# Side-chain swaps at a nanobody–deacetylase interface

The target is 1D-myo-inositol 2-acetamido-2-deoxy-alpha-D-glucopyranoside deacetylase.

Target sequence: MNKKKVLVIVAHPDDETIWMGGTLFRNKNKWDTTIISLCRKDDSDRAPKFFKVCQEYNAKGFMSNLEDEELSPVELSQVIARIKKFAGKEYDYIFTHGKNGEYGHKRHIDTHNAVKKMLEDKSLKSKNVLFFAYTQVNAPKTDTGFDCYVDTNADKFISLNKIESLRKKEMIKMIYGFQNNGFEERNSRDKEAFNLS

Starting nanobody, numbered sequentially along the chain: QVQLVETGGGLVQPGGSLRLSCAASGFNFRSYTMGWARQVPGKGLEWVSYITRKGKALYQDSVKGRFTISRDNAKSTVYLQMNSLKPEDTAVYYCATGFAPILGRVFGSSWGQGTQVTVSS

The two are predicted to dock like this:
């Protein structure tokens, strides 16, 4: 029985868990998964934690150093080149950021646009392409204003069971070390959503 | 667990100076962009300044030349030196880690409780 070949492309170490960590955990024994984080390879704190999280998902992890501090514009070709360094040509599933970048983060949007371009020119191929489907439109007001909720118009929903929800939050709090009730924990929902391409 | 504690606020006359400090703990401070945002009563947060992991400082236009952000990685502390203070600078000042201005708003992965700065005759 052949495992599904899966590629996950995210901007930051934590995005793979915030937006799809329950899905990754559910499928860790069924998928041959590669996770690429485009930013923060030179982060001596976050990078080891990302690789540890990838081990928890039975996934191969790779990192690059896409600009992530000034958030200055980057050329799409540079984002594509960083993906090409680690990605194969063909997959059963590709997961990446939504068109809206979830809460509008420029590197999330850059990642979406790079993957979309690679799919259009066929330098990257997949049987299924899934974009994270989260929005702020139906969010309760918060004092930060960045909290995301599943997009009720999404094409696909995954409801996490109790174990999956617990493991997702453990990755965020115990491995990555994010604050209790901080952005990363609050947005690590027990329901995950995707738009099909 | 992440803690951010701001100090150094207070009452000061126009033209005066204050130095804010934000003491950080519970994370690898040197690996995070740190920043300051402020909230005028009845208004939303606005970014003031941030400093990258490598020490590059960025400022909003209204504070350029008057405010200086710095970091001391050995003490896990970020500072905001505020000079030539104006009544318009009156606000609660918040420190944040993972700081980014995004779409005209202010993102932080974790926030302090804030320190009041009041600039008044």
């Amino acid at each position: 029985m052949n495992k599904k070949k899966v590629l996950v492309i995210v901007a930051h170490p934590d995005d793979e868990t915030i937006w799809m960590g329950g899905t990754l955990f559910r499928n860790k024994n069924k998928w041959d998964t590669t996770i690429i984080s485009l930013c923060r390879k030179d982060d001596s704190d976050r990078a080891p934690k990302f690789f540890k999280v990838c081990q928890e998902y039975n996934a191969k992890g790779f990192m690059s150093n896409l600009e992530d501090e000034e958030l200055s514009p980057v050329e799409l070709s540079q984002v594509i080149a960083r993906i090409k360094k680690f990605a194969g040509k063909e997959y059963d599933y590709i997961f990446t950021h939504g068109k809206n970048g979830e809460y509008g983060h420029k590197r999330h949007i850059d990642t979406h646009n790079a993957v979309k371009k690679m799919l259009e020119d066929k330098s990257l191929k997949s049987k299924n392409v899934l974009f994270f489907a989260y929005t702020q439109v139906n969010a309760p007001k918060t004092d930060t204003g960045f909290d995301c909720y599943v997009d009720t118009n999404a094409d696909k929903f995954i409801s996490l069971n109790k174990i999956e929800s617990l493991r997702k939050k453990e990755m965020i709090k115990m491995i990555y070390g994010f604050q209790n009730n901080g952005f990363e924990e609050r947005n690590s929902r027990d329901k995950e959503a995707f738009n099909l391409s | 667990q992440v803690q951010l504690v701001e100090t150094g606020g207070g009452l000061v006359q126009p033209g005066g100076s204050l130095r804010l400090s934000c003491a950080a703990s519970g994370f690898n401070f040197r690996s995070y962009t740190m920043g300051w945002a402020r909230q005028v009563p009845g208004k939303g947060l606005e970014w003031v300044s941030y400093i990258t992991r490598k020490g590059k400082a960025l400022y909003q236009d209204s504070v350029k030349g008057r405010f200086t952000i710095s970091r001391d990685n050995a003490k896990s502390t970020v500072y905001l030196q505020m000079n030539s203070l104006k009544p318009e600078d009156t606000a609660v000042y918040y420190c944040a880690t993972g700081f980014a201005p995004i779409l005209g708003r202010v993102f932080g992965s974790s926030w302090g409780q804030g320190t009041q700065v009041t600039v008044s005759s």

All structures and binding changes described here are computational predictions, not experimental observations.

## CDR3 and its surroundings

The starting design is the first parent, the design that a variant must beat to be carried forward. The first swap is Ile102 to Val in the binder's CDR3 loop, where isoleucine packs against the target's Tyr103, Gly104, His105 and Phe146. Once valine is introduced, predicted binding is neither clearly tighter nor weaker. One carbon smaller, valine retains Gly104 and Phe146, which apparently suffices. The parent keeps Ile102.

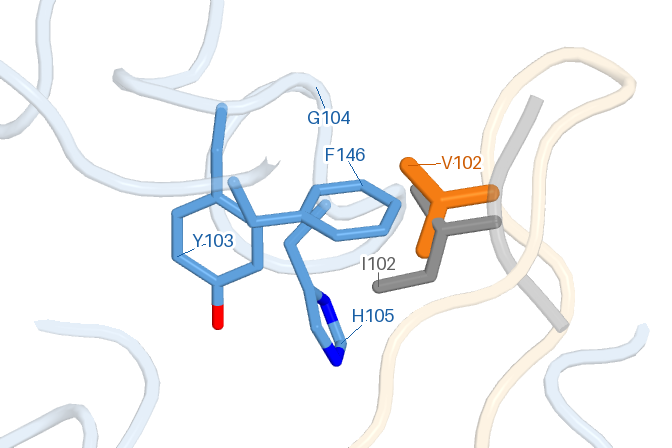
Ile102 to Val, with the old side chain in gray, the new one in orange, and target residues Tyr103, Gly104, His105 and Phe146 in blue. The close-ups each come from a single predicted structure, whose polar contacts are dashed; the text counts only contacts that most of the models share.

Ile102 to Pro alters the same four-residue contact. Assessed against the target, this variant loses predicted affinity. Proline reaches only Phe146. Elsewhere, binder Lys56 loses its salt bridge to target Glu70, while binder Lys54 settles against target Glu69. Since valine is tolerated, proline probably either removes too much packing or constrains the backbone unfavorably.

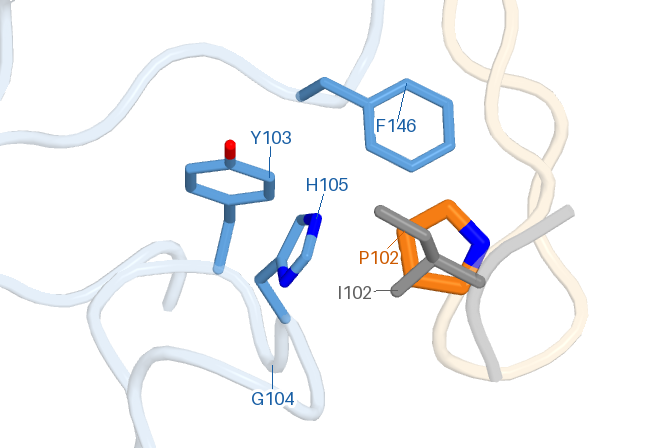
Ile102 to Pro beside target Tyr103, Gly104, His105 and Phe146.

In CDR1, Thr33 to Trp enlarges a residue that only grazes target Glu69. In the model, the variant looks like a step backward. It cannot be placed reliably on the target, so crowding by the large indole ring is only a possible explanation.

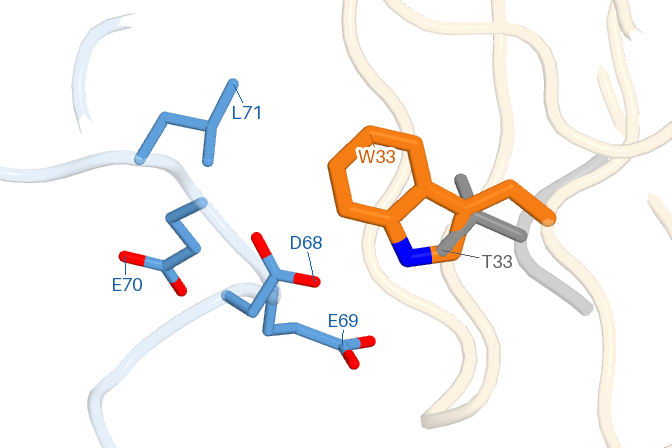
Thr33 to Trp near target Asp68, Glu69, Glu70 and Leu71.

Arg105 to Lys changes a CDR3 residue that lies against target Phe146 and hydrogen-bonds to the backbone of Gly145. The variant shows essentially unchanged predicted binding and is not adopted. Lysine keeps the packing but loses the hydrogen bond, suggesting that a long, positive side chain can do without it.

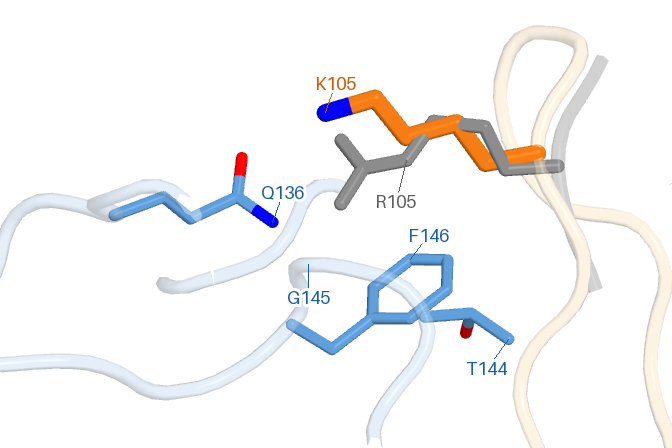
Arg105 to Lys with target Gln136, Thr144, Gly145 and Phe146.

The next variant combines Tyr50 to Leu, Ile102 to Val and Phe107 to Asp. Tyr50, in CDR2, brushes target Glu69 and Glu70. Ile102 packs as before, and Phe107, also in CDR3, rests against the target's aromatic Tyr103, Phe146 and Phe183. For predicted binding, the combination is very harmful, and no dependable complex emerges. Placing a charge among aromatic rings is a likely cause, especially as Val102 alone is tolerated, but Leu50 may contribute.

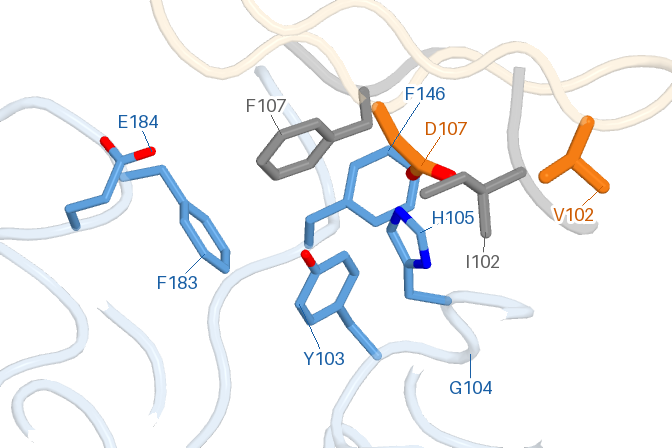
Ile102 to Val and Phe107 to Asp, laid onto the parent's pose, with target Tyr103, His105, Phe146 and Phe183.

Ser31 to Lys, Lys56 to Arg and Phe107 to Tyr span all three loops. Ser31, in CDR1, skims target Arg40 and Asp43 through Asp45. Lys56, in CDR2, forms a salt bridge with target Glu70, and Phe107 meets the aromatic patch. In sum, the prediction is a setback. Lys31 remains peripheral and Arg56 keeps the bridge, while Tyr107 gains a hydrogen bond to target Glu184 but leaves Phe146. Among other shifts, binder Leu103 releases target Gly104. The added hydroxyl may displace the ring, although this variant cannot isolate its effect.

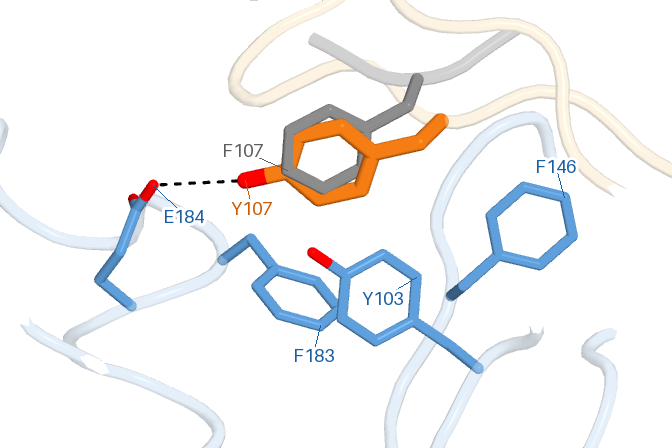
Phe107 to Tyr among target Tyr103, Phe146, Phe183 and Glu184.

Ser31 to Lys next accompanies Arg105 to Met and Val106 to Ile. In the parent, Ser31 makes only light contact, Arg105 holds target Gly145 and Phe146, and Val106 just reaches Thr144 and Phe146. Once these swaps are introduced, the nanobody is predicted to bind far more weakly. Its placement is uncertain, so contacts cannot explain the loss or assign it to one swap.

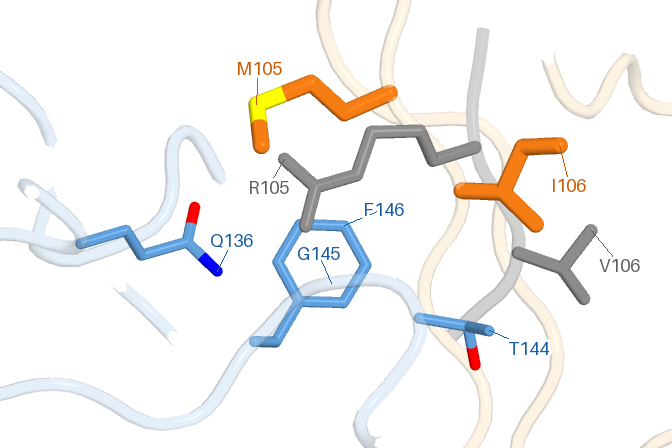
Arg105 to Met and Val106 to Ile near target Gln136, Thr144, Gly145 and Phe146.

## The CDR3 flank facing target Gln179

Ser109 to Gly removes a side chain in glancing contact with target Gln179, Gly182, Phe183 and Glu184. Assessed against the target, the variant gains predicted affinity and becomes the parent. Glycine makes no persistent contact, so the gain has no direct explanation, although extra backbone freedom may help the loop settle.

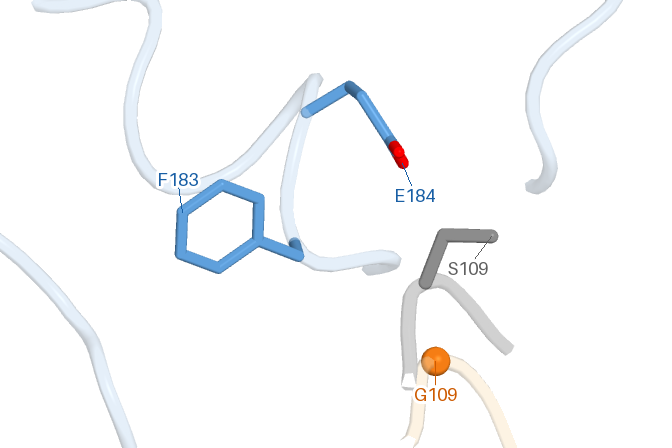
Ser109 to Gly beside target Phe183 and Glu184.

On this parent, Pro101 to Arg, Gly109 to Ser and Ser110 to Tyr replace three CDR3 residues that currently lack steady target contacts. The variant looks like an improvement in the model, and all three swaps pass into the new parent. Tyr110 lies against target Gln179 and hydrogen-bonds to its backbone, while Arg101 only brushes target Leu71 and the restored Ser109 grazes Glu184. Tyrosine's longer reach is a plausible reason, but the credit belongs to the set.

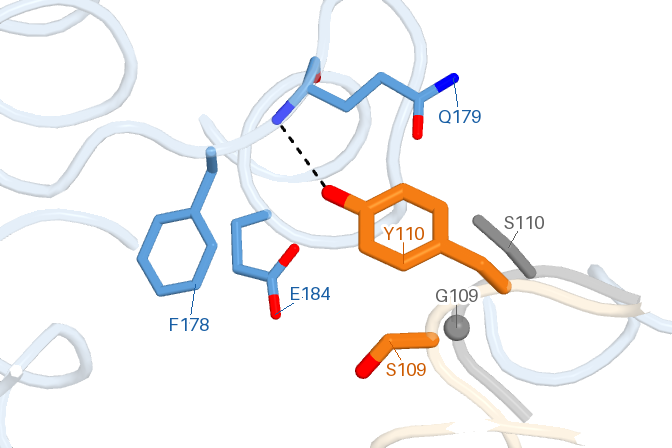
Ser110 to Tyr and Gly109 to Ser with target Phe178, Gln179 and Glu184.

## Along the target's Glu69–Leu71 loop

Tyr50 to Thr shortens a CDR2 residue that now packs against target Glu70 and hydrogen-bonds to its backbone. The variant shows about the same predicted binding, and the parent stays. Threonine makes no lasting contact, which suggests that these tyrosine interactions bring little net benefit.

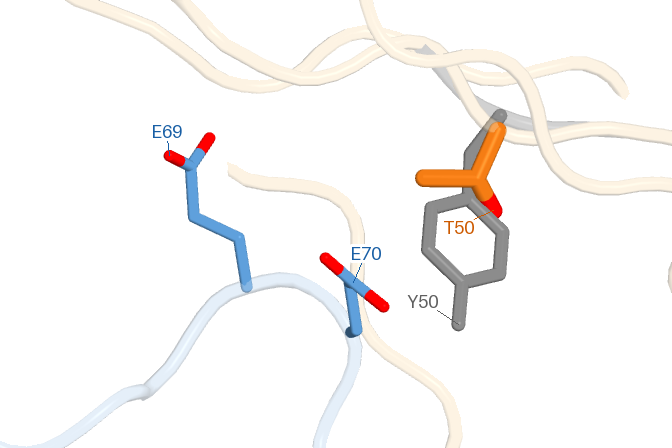
Tyr50 to Thr near target Glu69 and Glu70.

Leu58 to Phe enlarges another CDR2 residue resting on target Glu70. For predicted binding, the swap is harmful. Phenylalanine still meets Glu70, but binder Thr33 and Tyr50 lose their hydrogen bonds to this loop, and Tyr110 loses its packing on target Gln179. New contacts from binder Thr52 and Trp111 apparently do not compensate. The larger ring may shift how the nanobody sits.

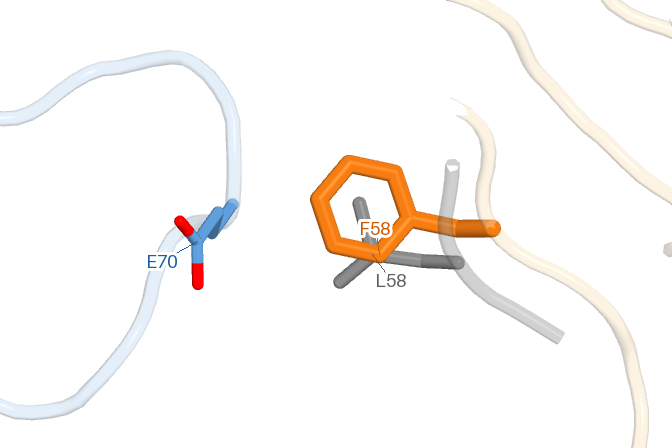
Leu58 to Phe beside target Glu70.

Ala100 to Trp replaces a small CDR3 residue that scarcely reaches target Leu71. The predicted result is a large setback. Tryptophan packs against target Tyr103 and His105, but binder Leu103 loses target Gly104, and binder Thr52 replaces Thr33 in hydrogen bonding to target Glu69. The bulk probably disturbs the surrounding fit, so new contacts need not mean a better interface.

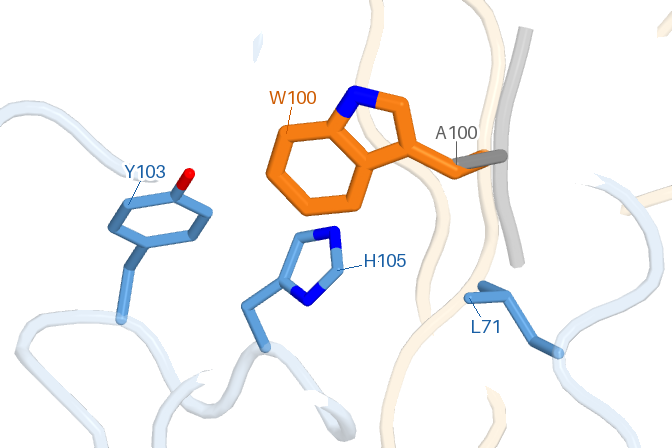
Ala100 to Trp with target Leu71, Tyr103 and His105.

## Around target Phe183 and Glu184

Ser109 to Lys changes the serine that grazes target Glu184. Once lysine is introduced, the nanobody becomes a tighter predicted binder and the new parent. Lys109 packs against Glu184 and forms a salt bridge with it, apparently outweighing repulsion from nearby target Arg46. Glycine also outperforms serine in an earlier parent, so charge is probably not the only way to improve this position.

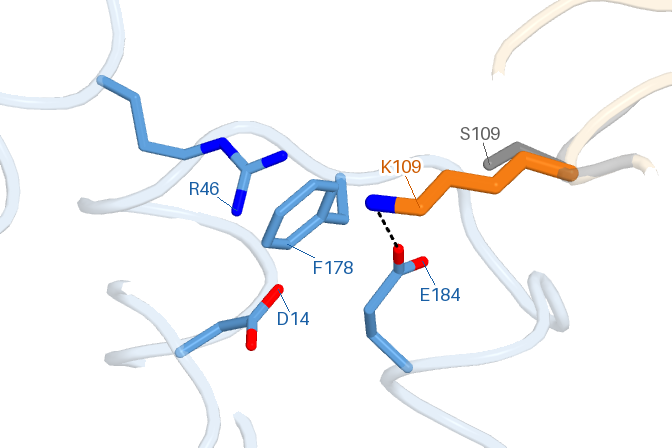
Ser109 to Lys among target Asp14, Arg46, Phe178 and Glu184.

Ser31 to His, Leu103 to Pro and Phe107 to Tyr come together next. Ser31 now makes a backbone hydrogen bond to target Arg40, Leu103 rests on target Gly104, and Phe107 contacts all three rings of the aromatic patch. Assessed against the target, the variant suffers a large loss in predicted affinity. No reliable binding geometry is found. Proline may distort CDR3, but its effect cannot be separated from the others.

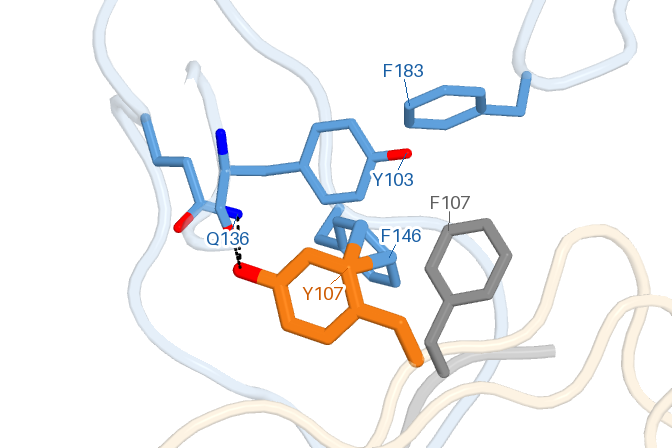
Phe107 to Tyr with target Tyr103, Gln136, Phe146 and Phe183.

Phe107 to Tyr alone adds just a hydroxyl to the ring contacting target Tyr103, Phe146 and Phe183. By prediction, it looks like a step backward. Tyrosine keeps both phenylalanines but loses target Tyr103. Wherever its contacts can be modelled, Tyr107 misses one of the three rings, suggesting that the polar group fits this patch poorly.

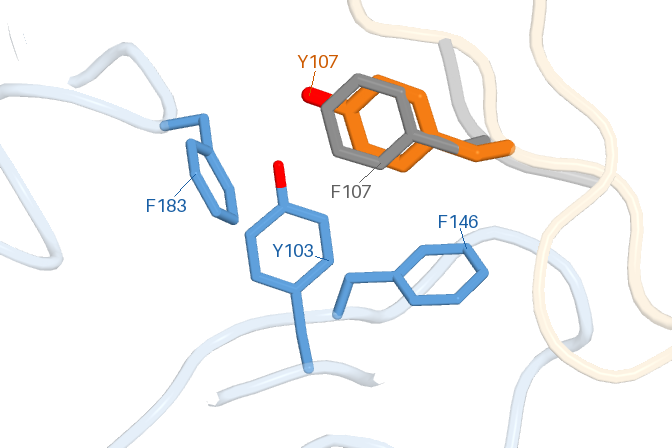
Phe107 to Tyr beside target Tyr103, Phe146 and Phe183.

Ser31 to His, Phe107 to Tyr and Lys109 to Ser alter the residues contacting target Arg40, the aromatic patch and Glu184, respectively. The variant shows greatly reduced predicted binding. His31 loses the Arg40 bond and lies against target Asp45, which binder Asn28 no longer contacts. Tyr107 again misses target Tyr103, and the Glu184 salt bridge disappears. These losses probably accumulate, despite a new bridge between binder Arg53 and target Asp43.

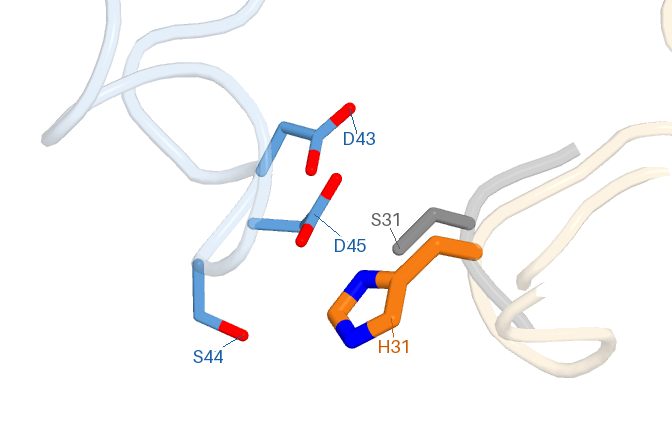
Ser31 to His near target Asp43, Ser44 and Asp45.

## The interface as a whole

The best design carries Pro101 to Arg, Ser109 to Lys and Ser110 to Tyr. It is predicted to bind far better than the starting nanobody, and its interface is modelled with confidence.

Final sequence: QVQLVETGGGLVQPGGSLRLSCAASGFNFRSYTMGWARQVPGKGLEWVSYITRKGKALYQDSVKGRFTISRDNAKSTVYLQMNSLKPEDTAVYYCATGFARILGRVFGKYWGQGTQVTVSS

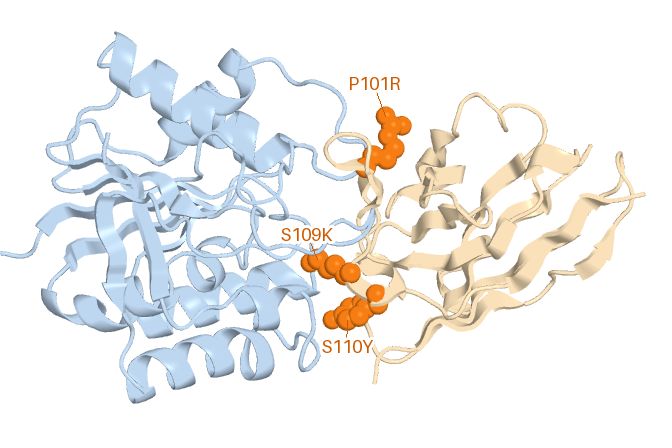
The final complex, with the target in pale blue, the binder in pale orange, and side chains that differ from the start as orange spheres.

The predictions favor a nonpolar CDR3 center, with Phe107 against the target's three aromatic rings, isoleucine or valine at 102, and Leu103 retained against target Gly104. Arginine or lysine serves at binder position 105. On the flank, they favor Lys109 opposite target Glu184 and Tyr110 against target Gln179, although Tyr110 is tested only alongside Arg101.

The target's acidic loops pair with positive CDR2 residues: Arg53 with Asp42 and Glu69, Lys54 with Asp42, and Lys56 with Glu70. No variant isolates the value of these bridges. Binder Ser31, Thr33 and Tyr50 add hydrogen bonds, of which the last appears dispensable.

The predictions disfavor tryptophan at binder positions 33 and 100, phenylalanine at 58, proline at 102, and a hydroxyl or, probably, a negative charge at 107. Added bulk is expected to help only where it leaves the neighboring contacts in place.